A minibinder for the bacterial ribosomal protein bL21

The starting design was a helical minibinder of 75 residues, which laid its first and third helices across several strands and an adjoining loop of bL21, a protein of the large subunit of the bacterial ribosome. All structures and binding outcomes described here were computed, and none was measured at the bench.

Target sequence: MFAVVDIAGSQFKVEENKKYFVPRLSSDVDKKVTFDSVLVFSDGKSTKIGAPLVKGIKVQAKVLEHLKDDKVIVFKKKRRKSYRVKNGHRQQLTRIEVTKISKPRASKPKEKVEESK

Starting design: DLVERLLRRMREYLEMLIRLLEENPGDKDIRRVVRAFRREYRRLRRLSRYSEKDRRILRSYVRIAKTLVRIFAQQ

A model of the two together, with the target as the first chain:
Amino acid sequence: MFAVVDIAGSQFKVEENKKYFVPRLSSDVDKKVTFDSVLVFSDGKSTKIGAPLVKGIKVQAKVLEHLKDDKVIVFKKKRRKSYRVKNGHRQQLTRIEVTKISKPRASKPKEKVEESK
Amino acid sequence: DLVERLLRRMREYLEMLIRLLEENPGDKDIRRVVRAFRREYRRLRRLSRYSEKDRRILRSYVRIAKTLVRIFAQQ
Repeated sequence: MFAVVDIAGSQFKVEENKKYFVPRLSSDVDKKVTFDSVLVFSDGKSTKIGAPLVKGIKVQAKVLEHLKDDKVIVFKKKRRKSYRVKNGHRQQLTRIEVTKISKPRASKPKEKVEESK
Repeated sequence: DLVERLLRRMREYLEMLIRLLEENPGDKDIRRVVRAFRREYRRLRRLSRYSEKDRRILRSYVRIAKTLVRIFAQQ
């Protein structure tokens, strides 16, 4: 069982109880986040394809940590002279744990993101 | 309706790609299905008689196909 979700402009194949690195999210550590931009859902028996999104399916995850990817550009040297400008790109990332992929059954209204205002 | 049948065939190829992602497929199987998907896309693009709704569905299917290919390449 897996889903393909759009997270922060990138698409990820996610499974329940797995951890992923995604682009930095604004949610704090230990907060739950819900992704509803689901492009594909498959549970091994049936497949749902979005046109453009699969309705009624949401991916719930928990924010584990925020970090930066280590920059690792070592152009040695082979005469190609790497400059430091290529070493300065660290991506800001968030590690999440996907806790549940909800099926297209309306759950009780506790799944909205805590709105803020 | 011919547009609707072509869109349905494109959807079927998307379902095949999804199953291949689940089953750890060989590259030839992915490329073969992608090529068939593109063939139907080109057939549909030659038709001048399809609605805005059908265009939105087509765009969605193309986006999903590109996404699936990208995900497969990362495995």

On helix 1, L14 rested on the target's I49, I18 sat among the target's F2, V40, T47 and I49, and E22 met the target's F2 and S42. On helix 3, S60 and I64 lay by the target's loop of G50, A51 and P52, while T67 and I71 covered the target's V4, Q11 and K13. R63 formed a salt bridge with the target's D6, and R70 a hydrogen bond with the target's Q11. This design was the first lead. Every change below was made in the binder.

1. The first candidate combined L14R, I18L, S60V and I71Y. L14 and I18 had covered the patch around the target's I49, S60 had hydrogen-bonded to the backbone of the target's G50, and I71 had touched the target's V4 and K13. Once these changes were made, the binder was predicted to bind far more loosely, and they were dropped. No reliable pose emerged. A charge on a nonpolar patch and the loss of the serine hydroxyl were both plausible causes.

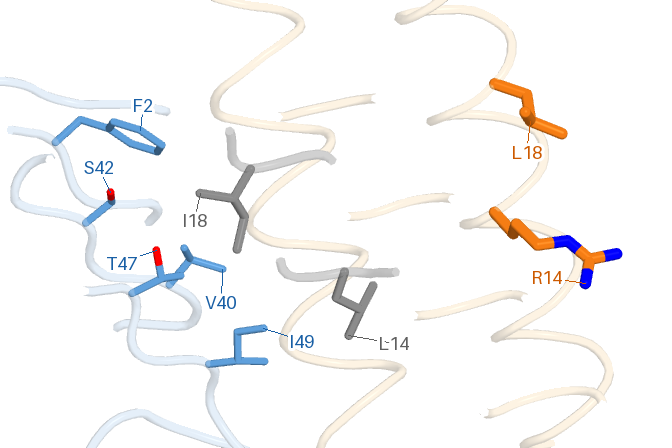
I18L and L14R, laid onto the earlier pose near the target's F2, V40, T47 and I49, with old side chains gray, new ones orange and target residues blue. These views use one predicted model apiece and draw its polar contacts as dashes; the text goes by what most predictions agree on, which may be fewer bonds.

2. R11E, E22S, R63Y and L68H came together. E22 had hydrogen-bonded to the target's S42 and R63 had paired with its D6, whereas R11 had only grazed the target's T47 and I49, and L68 its V4. On this prediction, the set would make binding much weaker, so the starting design remained the lead. The binder could not be placed with confidence. Losing two polar anchors at once may have been costly, though no single change could be blamed.

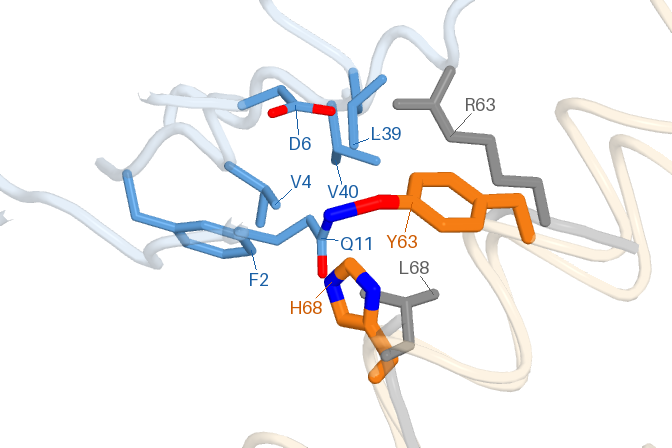
R63Y and L68H beside the target's V4, D6, Q11 and L39.

3. I18W alone replaced the isoleucine that sat among the target's F2, V40, T47 and I49. Under this change, predicted affinity fell steeply, and the candidate was discarded. Again there was no dependable pose. Tryptophan suits nonpolar surfaces, but its rigid double ring probably needed more room than this site offered.

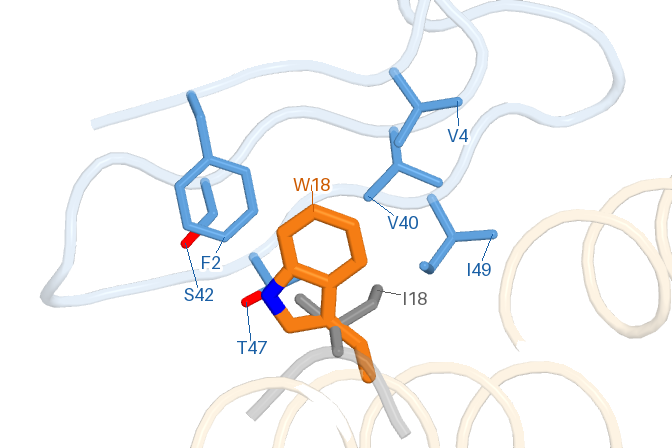
I18W among the target's F2, V40, T47 and I49.

4. I18A cut the same side chain, in the same four-residue patch, back to a methyl group. It yielded a binder expected to grip more firmly than the starting design, and this became the current lead. A18 only brushed the target's F2, V40 and T47, but E15 now rested on the target's T47 and I57 on the target's A51. Less bulk at one point seemingly let both helices settle against the surface elsewhere.

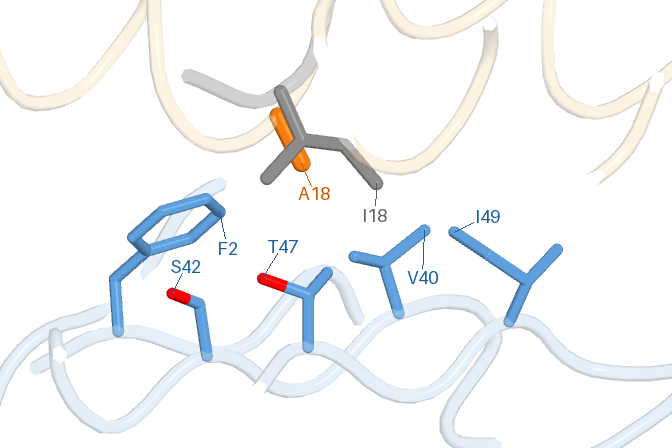
I18A facing the target's F2, V40, T47 and I49.

5. E15L, R70H and I71M were combined. E15 had lain on the target's T47 and I49, R70 had hydrogen-bonded to its Q11, and I71 had touched its V4 and K13. The computed verdict was greatly weakened binding, and the lead stood. L15 kept the same neighbors, H70 made no lasting contact, and M71 added the target's F12. The lost hydrogen bond was the only visible cost, and hardly explained so large a drop.

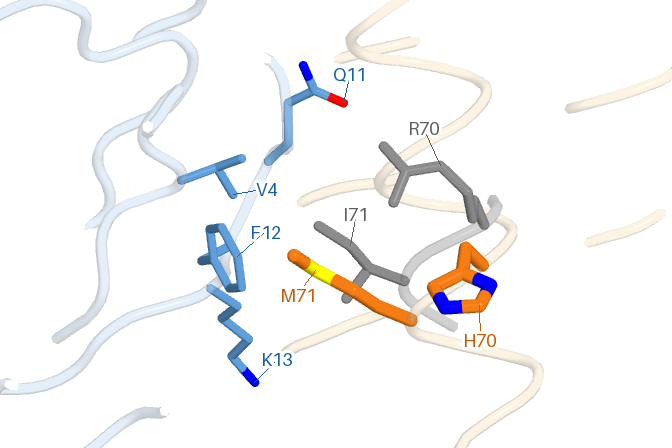
I71M and R70H near the target's V4, Q11, F12 and K13.

6. K53E reversed the charge of a helix 3 residue that had no persistent contact with the target. In the model it appeared to have little effect on binding, and it was not kept. E53 also stayed clear of the target, probably too far away for its charge to matter.

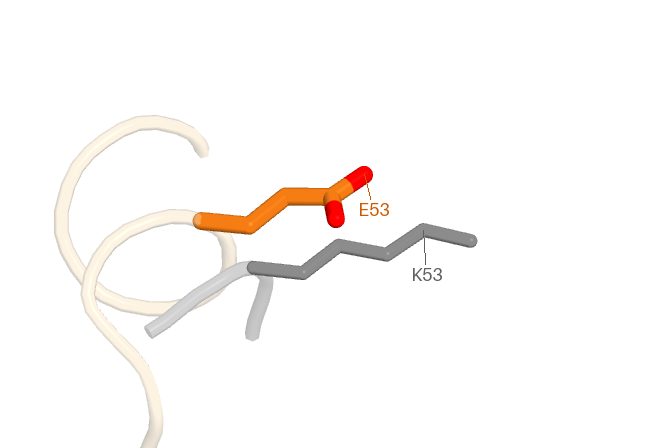
K53E, with no target residue near enough to be drawn.

7. A18W, R63T and I64Y altered both contact helices. A18 had skimmed the target's F2, V40 and T47, R63 had met its D6 and L39, and I64 had rested on its I49 and G50. With the three in place, the binder was predicted to bind much more loosely, and the candidate was rejected. No trustworthy pose was found. Tryptophan at position 18 had done the same alone, so crowding there was a likely cause, and the other two changes could not be judged.

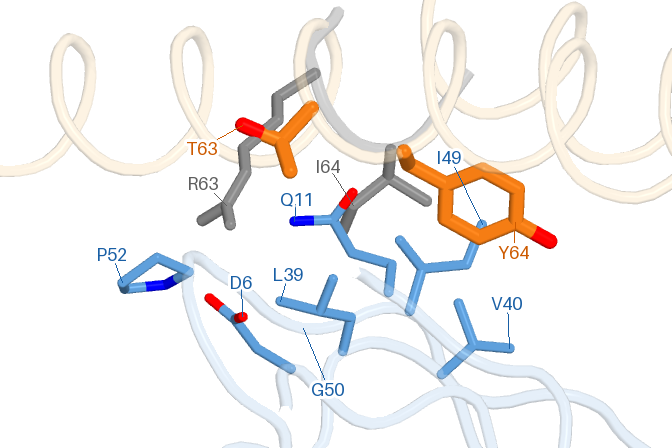
I64Y and R63T beside the target's D6, L39, I49 and G50.

8. I64L exchanged the isoleucine on the target's I49 and G50 for its isomer. The prediction was that this would make binding far weaker, and I64 was retained. L64 lay against the target's L39, V40 and I49, F72 reached the target's F2 and K13, and S60 lost its hydrogen bond to the backbone of the target's G50. Moving the branch point of one side chain apparently reseated helix 3, at a cost the new contacts did not repay.

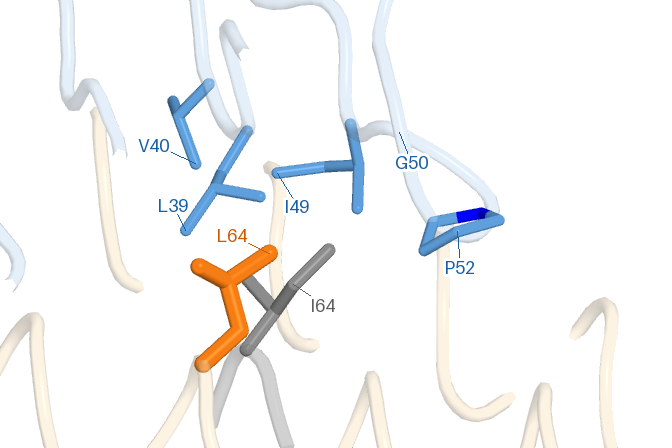
I64L near the target's L39, V40, I49 and G50.

9. L21K changed a helix 1 leucine that lightly touched the target's K13. Under this change, computed affinity went down, and the lead was unaltered. K21 lay against the target's K13, bringing two positive charges close. Their repulsion probably outweighed a new hydrogen bond from E22 to the backbone of the target's G44.

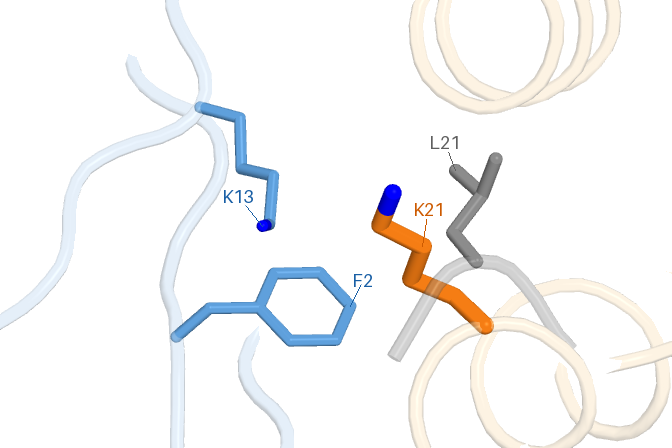
L21K beside the target's F2 and K13.

10. R70H, now on its own, removed the arginine that hydrogen-bonded to the target's Q11. It yielded a binder predicted to grip about as firmly as the current lead, and was not carried forward. H70 had no stable partner on the target. The bond therefore seemed dispensable, as exposed hydrogen bonds often are when water can replace them, and R70H alone did not account for candidate 5.

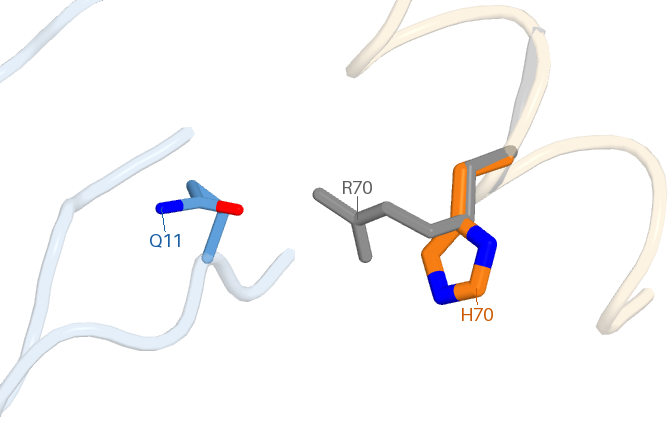
R70H beside the target's Q11.

11. E4R, R11K, L21M and T67I were made together. E4 had been away from the interface, R11 had rested on the target's I49, L21 had grazed its K13, and T67 had touched its Q11. Binding was computed to improve, and this candidate became the current lead. R4 remained free, K11 and I67 kept their partners, and M21 pressed on the target's F2 and K13, with a backbone hydrogen bond to the latter. S60 lost its hydrogen bond to the target's G50. Fuller contact at position 21 or a more nonpolar residue at 67 may have helped, but neither was tested alone.

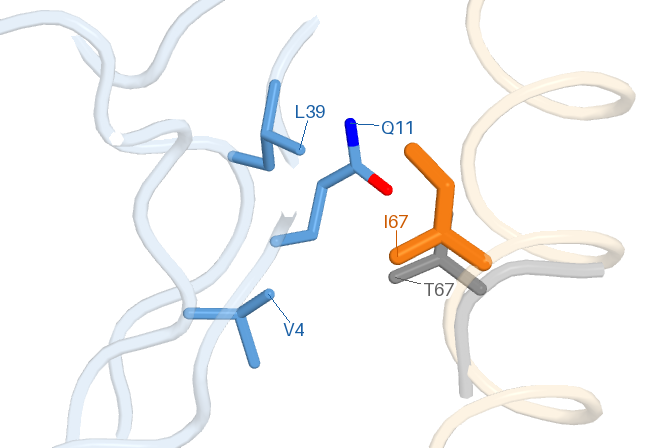
T67I near the target's V4, Q11 and L39.

12. K11G, Y61F, R63K and I64M followed. K11 and Y61 had both touched the target's I49, R63 had paired with its D6, and I64 had lain on its G50. The set appeared to leave predicted binding about the same, and was not adopted. G11 and K63 made no lasting contact, F61 added the target's A51, and M64 spread over the target's L39, V40 and G50. The pose shifted: L14 and E15 left the target's I49, while D29 formed a salt bridge with the target's K13. Gains and losses presumably cancelled.

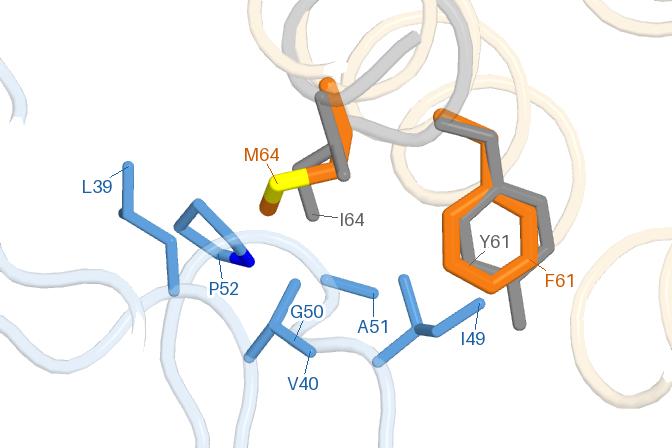
I64M and Y61F against the target's L39, V40, I49, G50 and A51.

13. E15H, E22M and S60F replaced three polar residues. E15 had covered the target's T47 and I49, E22 had touched its F2 and hydrogen-bonded to its S42, and S60 had sat on its A51 and P52. Once these were introduced, the modelled binder held on more loosely, and the lead stood. H15 gained a hydrogen bond to the backbone of the target's T47, and M22 met the target's M1, F2 and S42 without one. F60 stayed on the loop, but K11 and Y61 parted from the target's I49, and I57 from its A51. The phenyl ring may have propped the binder away, although the lost bond at position 22 could also have contributed.

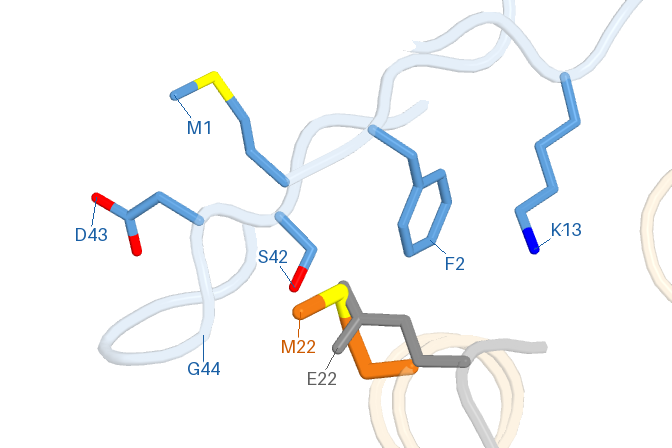
E22M near the target's M1, F2 and S42.

14. E15Y, R63Q and I71L were tried together. E15 had rested on the target's T47 and I49, R63 had bridged to its D6, and I71 had touched its V4 and K13. By this prediction, the three would make binding weaker, and they were set aside. Y15 kept the same partners, Q63 lost touch with the target, and L71 reached only the target's V4. The missing salt bridge and thinner packing at position 71 were likely contributors.

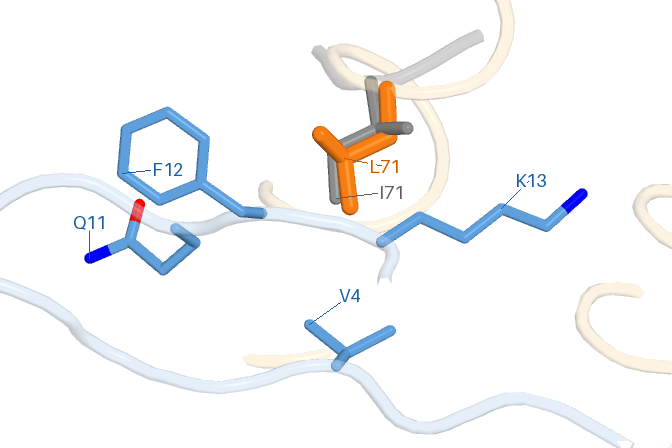
I71L near the target's V4, Q11, F12 and K13.

15. E15I alone replaced the glutamate lying on the target's T47 and I49. Under this change, expected affinity held roughly steady, and the current lead was kept. I15 touched the same two residues. The site seemed to use the carbon portion of the side chain, with little regard for charge.

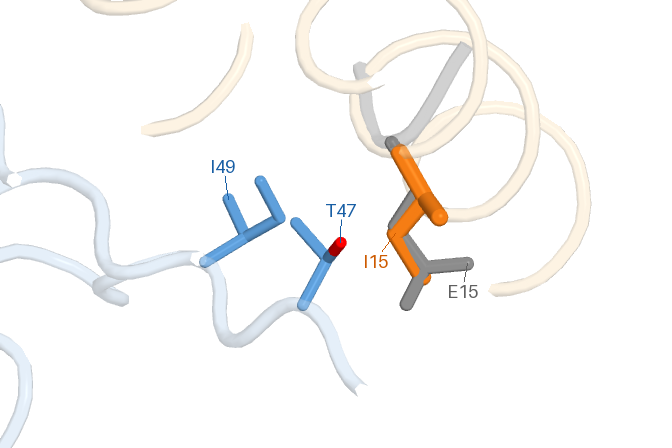
E15I against the target's T47 and I49.

16. L14P changed a helix 1 leucine that rested on the target's I49. It yielded a binder predicted to grip less firmly than the current lead, and was dropped. P14 still touched that residue and helix 3 gained some contacts, but M21 lost its backbone hydrogen bond to the target's K13. Proline lacks the amide hydrogen that a helix relies on, so it probably distorted helix 1.

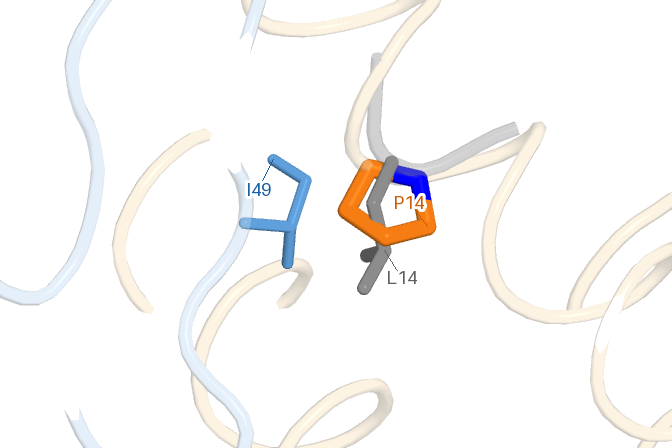
L14P beside the target's I49.

17. E15I returned, together with M21L and F72L. E15 had lain on the target's T47 and I49, M21 had engaged its F2 and K13, and F72 had no regular contact. The computed verdict was improved binding, and the candidate became the current lead. I15 and L21 kept their predecessors' contacts, including the backbone hydrogen bond, and L72 stayed off the target. Q75, at the binder's end, gained a hydrogen bond to the target's K13. Subtle repacking may have brought it within reach, but the contacts did not show which change was responsible.

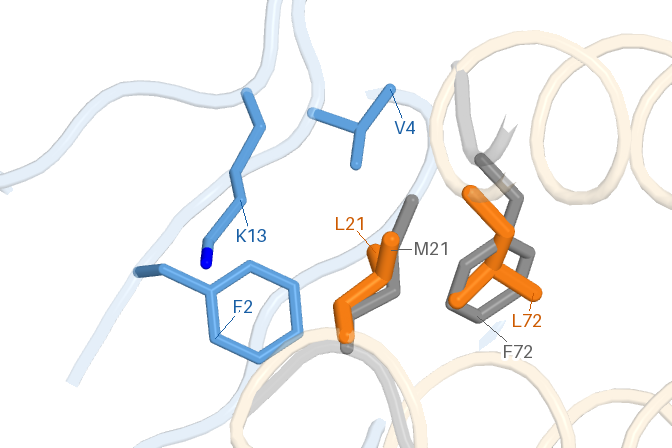
M21L and F72L near the target's F2, V4 and K13.

18. K28R, Y41E, S60A and I71M were combined. K28 and Y41, on helix 2, had been outside the interface, while S60 had sat on the target's A51 and P52, and I71 on its V4. In the model the set appeared to make little difference to binding, and the lead stood. R28 and E41 remained free, and A60 kept the loop contacts. M71 extended to the target's Q11, F12 and K13, and Y61 reached the target's A51, but Q75 lost its hydrogen bond. Broader packing may have offset that loss.

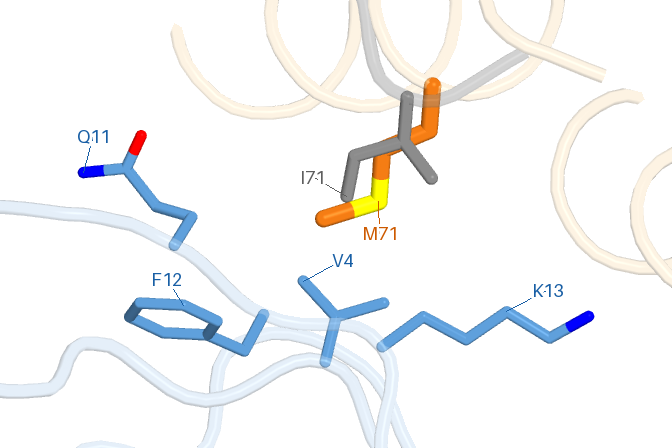
I71M among the target's V4, Q11, F12 and K13.

The best design overall was candidate 17, predicted to bind far better than the start and modelled with a confident interface. It carried E4R, R11K, E15I, I18A, T67I and F72L, position 21 having returned to leucine.

Final design: DLVRRLLRRMKEYLIMLARLLEENPGDKDIRRVVRAFRREYRRLRRLSRYSEKDRRILRSYVRIAKILVRILAQQ

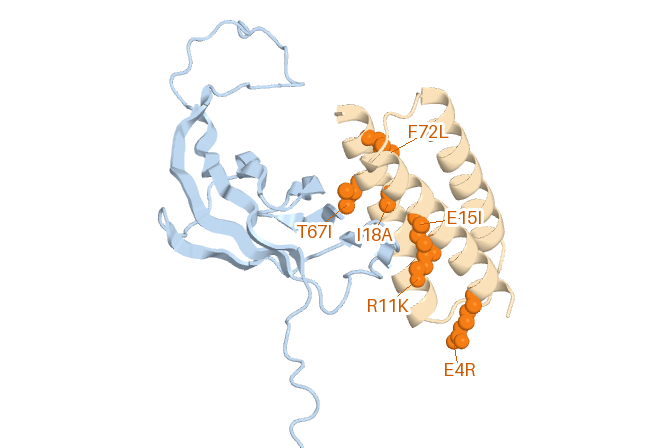
The whole final complex, with the target pale blue, the binder pale orange and the side chains that differ from the start as orange spheres.

The predictions favored two helices lying close against a largely nonpolar face of bL21. On helix 1, K11, L14 and I15 gathered around the target's I49, joined by Y61 from helix 3. Position 18 did best with a small side chain, and alanine there was the only single change to improve predicted binding. Position 21 suited leucine or methionine against the target's F2 and K13, with E22 alongside.

On helix 3, the predictions favored I57 and a small residue at 60, serine or alanine, against the target's A51 and P52. They preferred isoleucine at 64, by the target's L39 and G50, and nonpolar side chains at 67 and 71, over the target's Q11 and V4. Of the residues tried at 63, only arginine was seen to pair with the target's D6, whereas the hydrogen bond from R70 and the charge at 53 mattered little. The choices to avoid were tryptophan at 18, leucine at 64, proline at 14 and a positive charge at 21 beside the target's K13.